Q: The target is the selenium metabolism protein YedF from Eubacteriales, possibly a single domain of it.

Target sequence: MKEEKLKEVAIIESDNLVISITDDVLGGGDMELGKTLMKSYIYALTEVDPKPNTIIFINKGVFLATENSPVLESLKTLEDQGVEILSCGTCLNFYELKEKLMAGTVSNMYTIVEKLNKARNSIKI

Starting nanobody, numbered sequentially: QVQLVESGGGLVQAGGSLRLSCAASRSFKGVAAMGWYRQAPGKQRELVADIFVVGKIRYADSVKGRFTIARDNAKNTAYLQMNSLKPEDTAVYYCNAESDLYPNGELWGQGTQVTVSS

Here is the predicted structure of the unmutated complex.
Amino acid sequence: MKEEKLKEVAIIESDNLVISITDDVLGGGDMELGKTLMKSYIYALTEVDPKPNTIIFINKGVFLATENSPVLESLKTLEDQGVEILSCGTCLNFYELKEKLMAGTVSNMYTIVEKLNKARNSIKI
Amino acid sequence: QVQLVESGGGLVQAGGSLRLSCAASRSFKGVAAMGWYRQAPGKQRELVADIFVVGKIRYADSVKGRFTIARDNAKNTAYLQMNSLKPEDTAVYYCNAESDLYPNGELWGQGTQVTVSS
């Protein structure tokens, strides 16, 4: 009974979905459309199940988790829903955003690679 | 096991120059940025200068035009040339190296006293 419940929890955790977001614009086409699509994508994550276990921001993606980002409300909603949000610390430092992070926590490439490698499913946006 | 080796501090008269050096062990991989922070008595630690592996350089406004930072990537070493030193530059200067590869990927030197007499 207890061992079967632990196995059931482990199976649920093995469905670990990790999403990495490497730009603040969705796609390589039109920039204005890409900004709109990124906003829609992050909002849709708050509504659609299953939720990712972790969202990771890298490079220009870190802007999405900082002051004045149009997606901060949605990111805070995702955190309240149990989604872990990580931002590349070197990226935040490079863009002078470390003191402006408003959602999630600072991370590093070791942790990011570990999360992606342990993911059962990973999506790069 | 020492991962940052600092050198170059000391006492100098106003208007003089000093050169600081900071070397990270070659075993410390993925160094993304190196630089110096300083802390004067009773003040908070502040950025002086840093340099990213991709070439971006930042200077505090108070040292711009007087200090120059450079890096030798092959040696994992940064250099801070401090010219036209002022008494206000008196502080303990801490080397910092940041790697994006390790969970504990930030290293701090033990600090080097720089004293500028009038």

A: All structures and binding effects here are computed estimates that experiments would have to confirm.

Q: The first round makes R58H and D100E. The binder's Arg58 hydrogen-bonds to target Asn93 and packs on Glu96, while its Asp100 pairs backbones with target Met109. What happens?

A: Predicted stability is about the same, so the starting design stays. His58 trades target Asn93 for Phe94, and the longer Glu100 reaches Thr90 and Tyr110. Gains and losses may cancel.

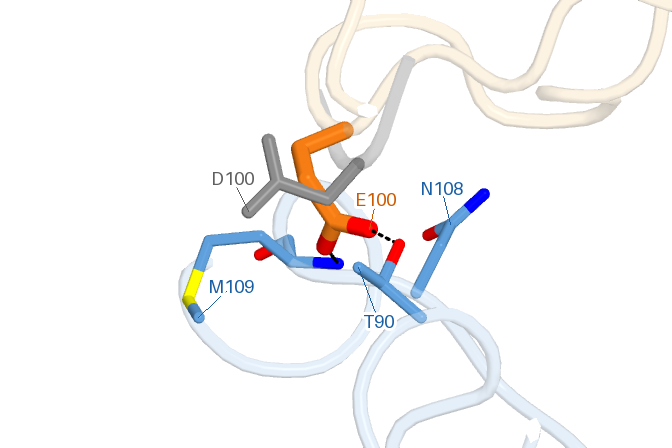
D100E near target Thr90, Asn108 and Met109, with the old side chain gray, the new one orange and target residues blue. Dashes in these pictures mark polar contacts in a single prediction; some don't hold up in repeat predictions, and the text doesn't count them.

Q: What about R58K with E98L? Both original residues hydrogen-bond to the target's Asn93.

A: The pair is predicted to destabilize the complex, and no reliable pose emerges. Losing both bonds without compensation could be the cause.

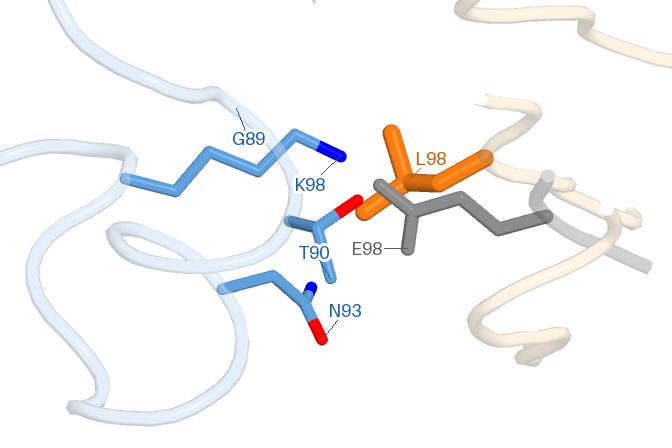
E98L beside target Gly89, Thr90, Asn93 and Lys98.

Q: Next come F52N and K56L in CDR2. Phe52 rests on target Asn93 and Phe94. Lys56 packs on Phe94, bonds to its backbone and forms a salt bridge with target Glu96.

A: These are expected to destabilize the complex, leaving the binder's placement uncertain. Removing both an aromatic ring and a positive charge plausibly weakens the hold around Phe94.

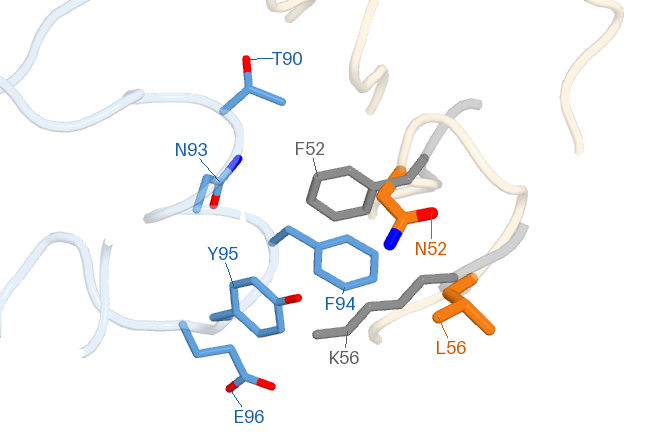
F52N and K56L laid onto the earlier pose, near target Asn93, Phe94 and Glu96.

Q: And Y102P with P103K in CDR3? Tyr102 grazes target Asn108, and Pro103 lies against target Tyr110.

A: Destabilization is predicted, with no dependable pose. Proline restricts the backbone, so moving it may reshape the loop.

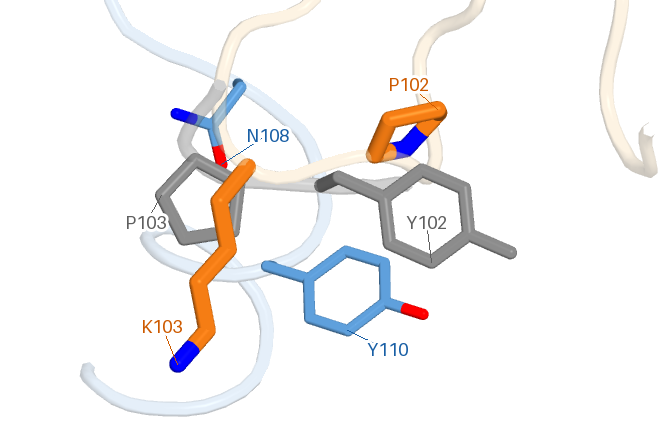
Y102P and P103K near target Asn108 and Tyr110.

Q: How do V54Y and E98R fare? Val54 only brushes target Phe94, and the binder's Glu98 bonds to target Asn93.

A: They are predicted to destabilize the complex greatly. The pose is unresolved, but arginine might be repelled by the target's nearby Lys98.

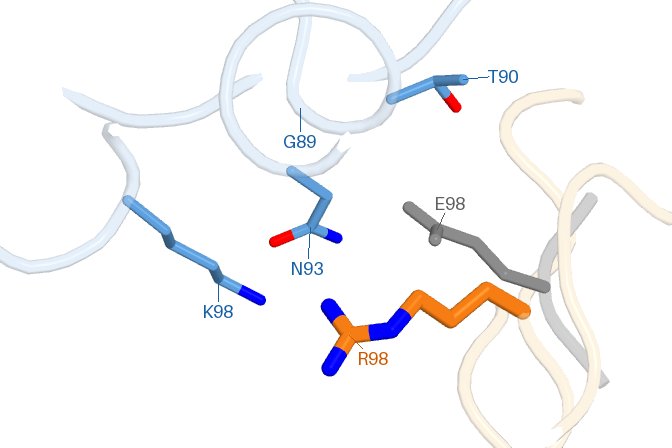
E98R beside target Gly89, Thr90, Asn93 and Lys98.

Q: Suppose R58L replaces the arginine touching target Asn93 and Glu96, and P103T the proline on target Tyr110.

A: Predicted stability hardly moves. Leu58 keeps only the Glu96 packing, Thr103 hydrogen-bonds to target Asn108, and the binder's Leu101 and Tyr102 engage Tyr110. Those additions may offset the lost Asn93 bonds.

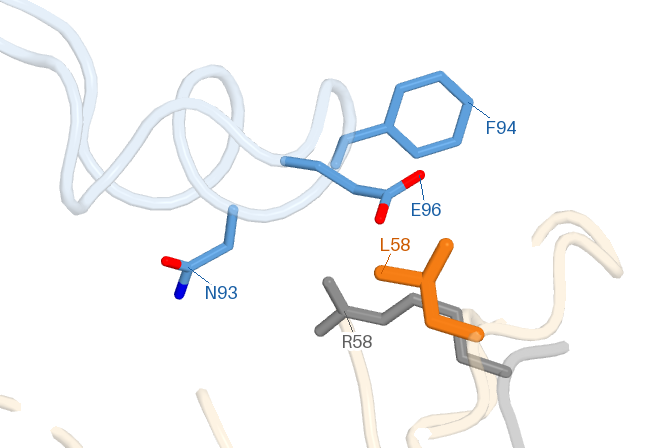
R58L near target Asn93, Phe94 and Glu96.

Q: What of K56L with P103F? Lys56 holds target Phe94 and Glu96, and Pro103 meets target Tyr110.

A: The prediction is a destabilized complex without a clear pose. Both variants carrying K56L fall behind, suggesting that the lysine matters, though it is never replaced alone.

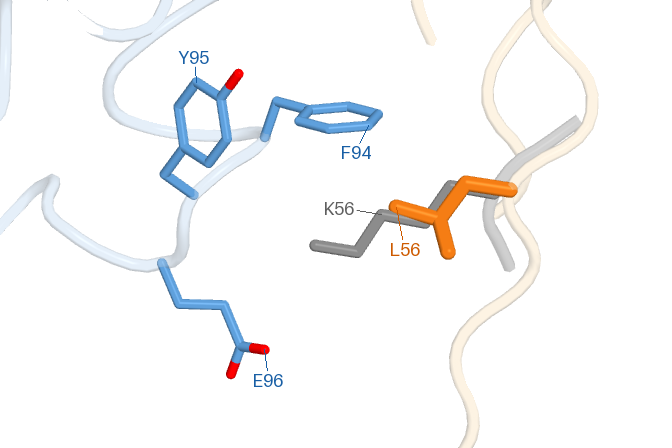
K56L near target Phe94, Tyr95 and Glu96.

Q: Then D100W and L101V? Asp100 bonds to the backbone of target Met109, and Leu101 lightly touches Met109 and Tyr110.

A: Together they are predicted to destabilize the complex. No trustworthy pose results, but tryptophan may be too bulky where the two backbones meet.

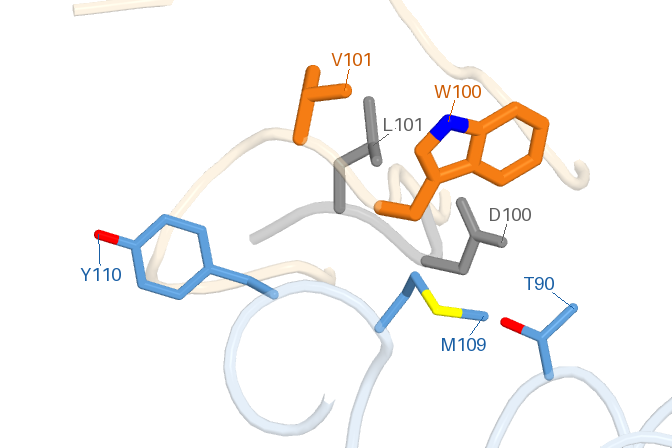
D100W and L101V near target Thr90, Met109 and Tyr110.

Q: Another round combines F52W, R58W, D100L and Y102F. On the target, Phe52 touches Asn93 and Phe94, Arg58 touches Asn93 and Glu96, Asp100 bonds to Met109, and Tyr102 skims Asn108.

A: This set is expected to destabilize the complex, and the binder finds no convincing position. Added bulk or lost polar groups could be responsible.

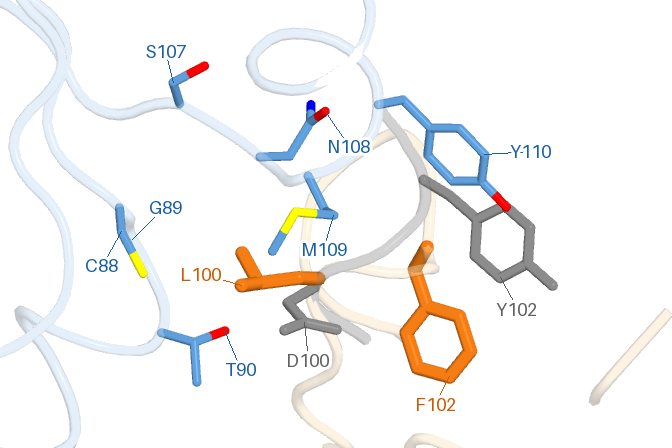
D100L and Y102F near target Thr90, Asn108, Met109 and Tyr110.

Q: What about G30F, V31G and A33L in CDR1, plus V53L in CDR2? None of the original residues keeps steady contact with the target.

A: They are predicted to destabilize the complex, again without a settled pose. Contacts don't explain this, although moving a glycine could alter the loop's shape.

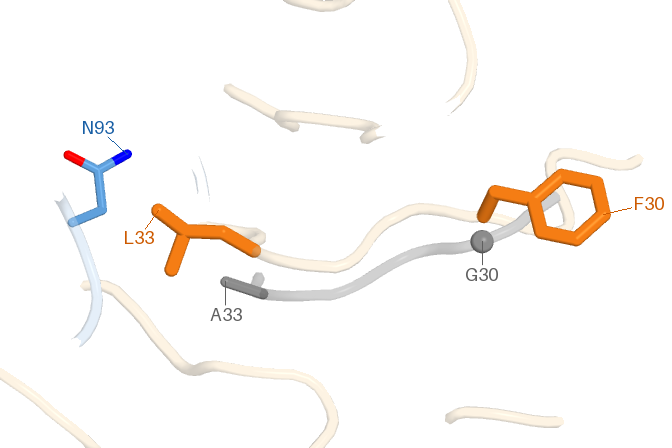
A33L and G30F, with target Asn93.

Q: And V54F with D100E? Val54 sits at the edge of target Phe94, and Asp100 pairs with the Met109 backbone.

A: The modelled effect is destabilizing. With the pose in doubt, the cause is unclear.

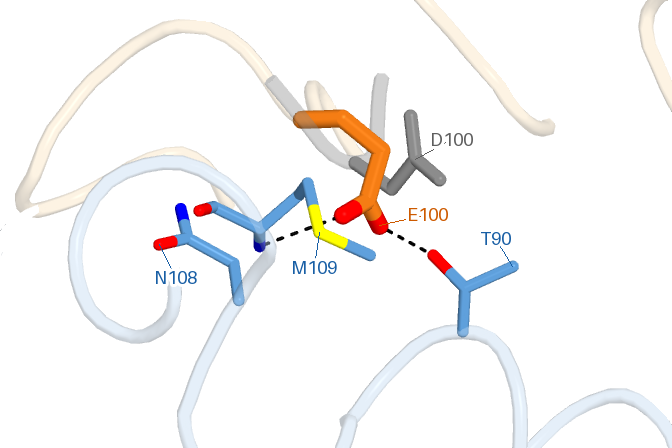
D100E near target Thr90, Asn108 and Met109.

Q: Consider F52Y, R58L, E98D and Y102K. The binder's Phe52, Arg58 and Glu98 all contact target Asn93, and its Tyr102 just reaches target Asn108.

A: The combination is predicted to destabilize the complex and gives no firm pose. Disturbing so much around Asn93 may be costly. The starting design remains the best design so far.

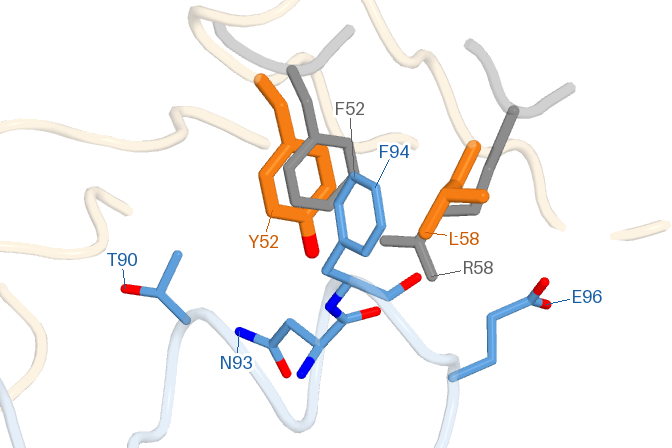
F52Y and R58L near target Thr90, Asn93, Phe94 and Glu96.

Q: What does A33V do with D100E? Ala33 has no lasting target contact, and Asp100 has its backbone bond to target Met109.

A: The pair is predicted to stabilize the complex greatly and becomes the best design so far. Val33 just touches target Asn93, while Glu100 keeps the Met109 bond and packs on Thr90. The binder's Ala32 also meets Thr90, and its Leu101 and Tyr102 engage Tyr110, although Arg58 leaves Glu96. Valine may help seat the loops, since D100E brings no gain with its earlier partners, but neither substitution is tested alone.

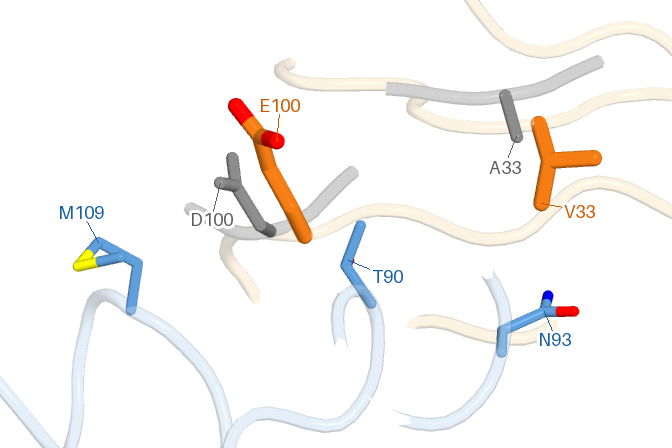
D100E and A33V near target Thr90, Asn93 and Met109.

Q: Onto that design go V54F, R58H, E98L and P103R. Val54 grazes target Phe94, and Arg58 bonds to Asn93. The binder's Glu98 bonds to Asn93 and forms a salt bridge with target Lys98, while Pro103 now rests on target Asn108.

A: These are predicted to stabilize the complex, and all are carried forward. Phe54 and His58 pack on target Phe94, with His58 also bonding to its backbone and touching Glu96. Leu98 covers target Gly89 and Thr90. Arg103 packs on and bonds to target Tyr110, bonds through its backbone to Thr111, and forms a salt bridge with Glu114.

The binder's Val33 and Tyr37 engage Asn93, perhaps compensating for the bonds removed there. Lys56 loses its bond to Phe94, and Glu100's contacts with Thr90 and Met109 drop out of this comparison. Broader packing and the new charge pair probably outweigh the losses, but no single substitution can be credited. V54F and E98L both appear in earlier setbacks, so context seems to matter.

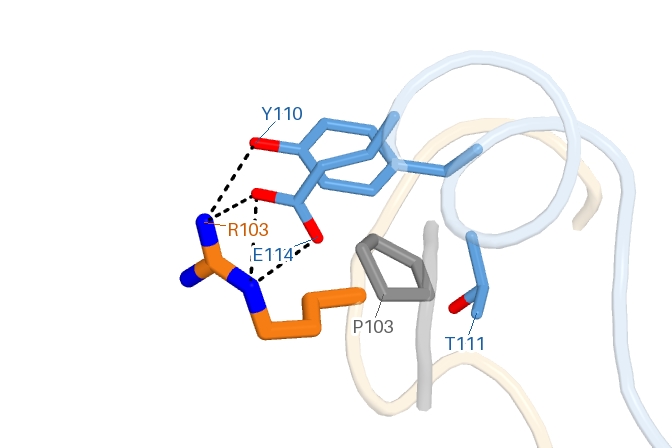
P103R near target Tyr110, Thr111 and Glu114, with the old binder laid onto the new pose.

Q: How about F28Y and N104E? Neither original residue steadily touches the target.

A: Predicted stability is essentially unchanged, and neither is kept. The new side chains also stay clear of the target, which likely explains it.

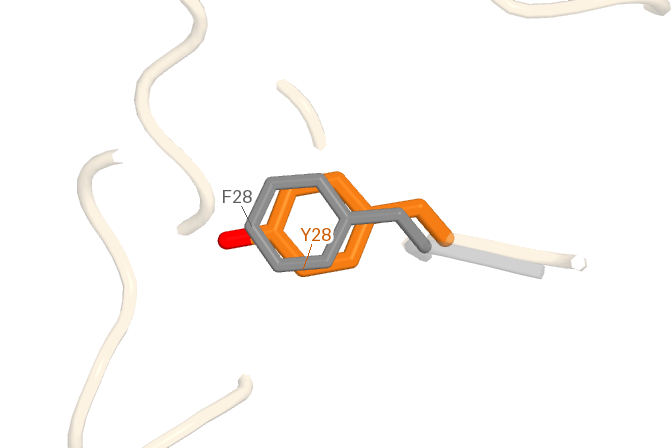
F28Y, with no target residue close enough to draw.

Q: And F52H with L101W? Phe52 packs on target Thr90, Asn93 and Phe94, while Leu101 brushes target Asn108 and Tyr110.

A: They are predicted to destabilize the complex. His52 keeps Asn93 and Phe94 but loses Thr90, and Trp101 only grazes Tyr110. The smaller, more polar histidine may cover this patch less well.

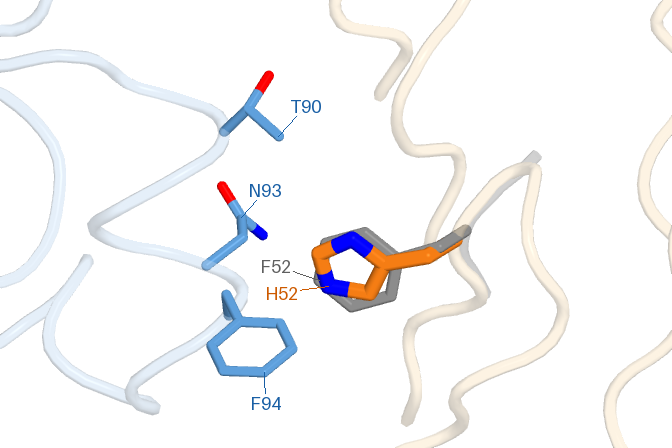
F52H near target Thr90, Asn93 and Phe94.

Q: Which design is best overall?

A: The one carrying A33V, V54F, R58H, E98L, D100E and P103R. It has a confidently modelled interface and is predicted to stabilize the complex greatly relative to the start.

Final sequence: QVQLVESGGGLVQAGGSLRLSCAASRSFKGVAVMGWYRQAPGKQRELVADIFVFGKIHYADSVKGRFTIARDNAKNTAYLQMNSLKPEDTAVYYCNALSELYRNGELWGQGTQVTVSS

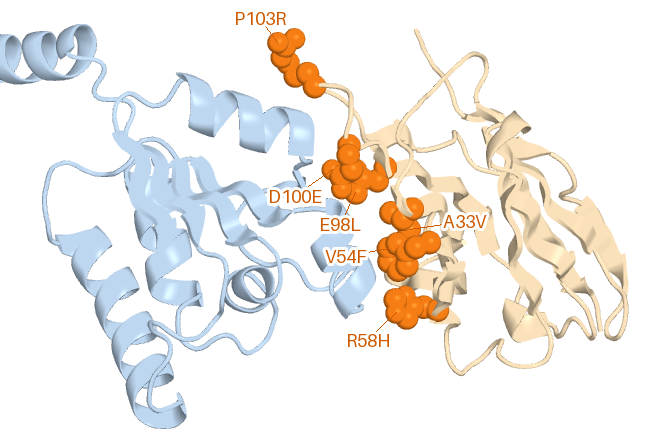
The final complex, with the target pale blue, the binder pale orange and the changed side chains as orange spheres.

Q: What does this target want from a binder?

A: The predictions favor covering the target's helical patch at Gly89, Thr90, Asn93 and Phe94. The binder's Phe52, Phe54, Lys56 and His58 surround Phe94, while Val33 and Leu98 add compact nonpolar packing. Asn93 takes hydrogen bonds from the binder's Tyr37 and Asp50.

Along CDR3, they favor backbone bonds to target Asn108 through Thr111 and glutamate at 100, which in the final model does contact Thr90, Met109 and Tyr110. Opposite charges complete the interface: binder Arg103 with target Glu114, binder Arg45 with target Glu99, and binder Glu106 with target Lys98.

Changes to avoid include replacing the binder's Phe52, leucine at 56, arginine at 98, large hydrophobic residues at 100 and shifting the CDR3 proline to 102. Each appears only in combinations, so these cautions are inferences.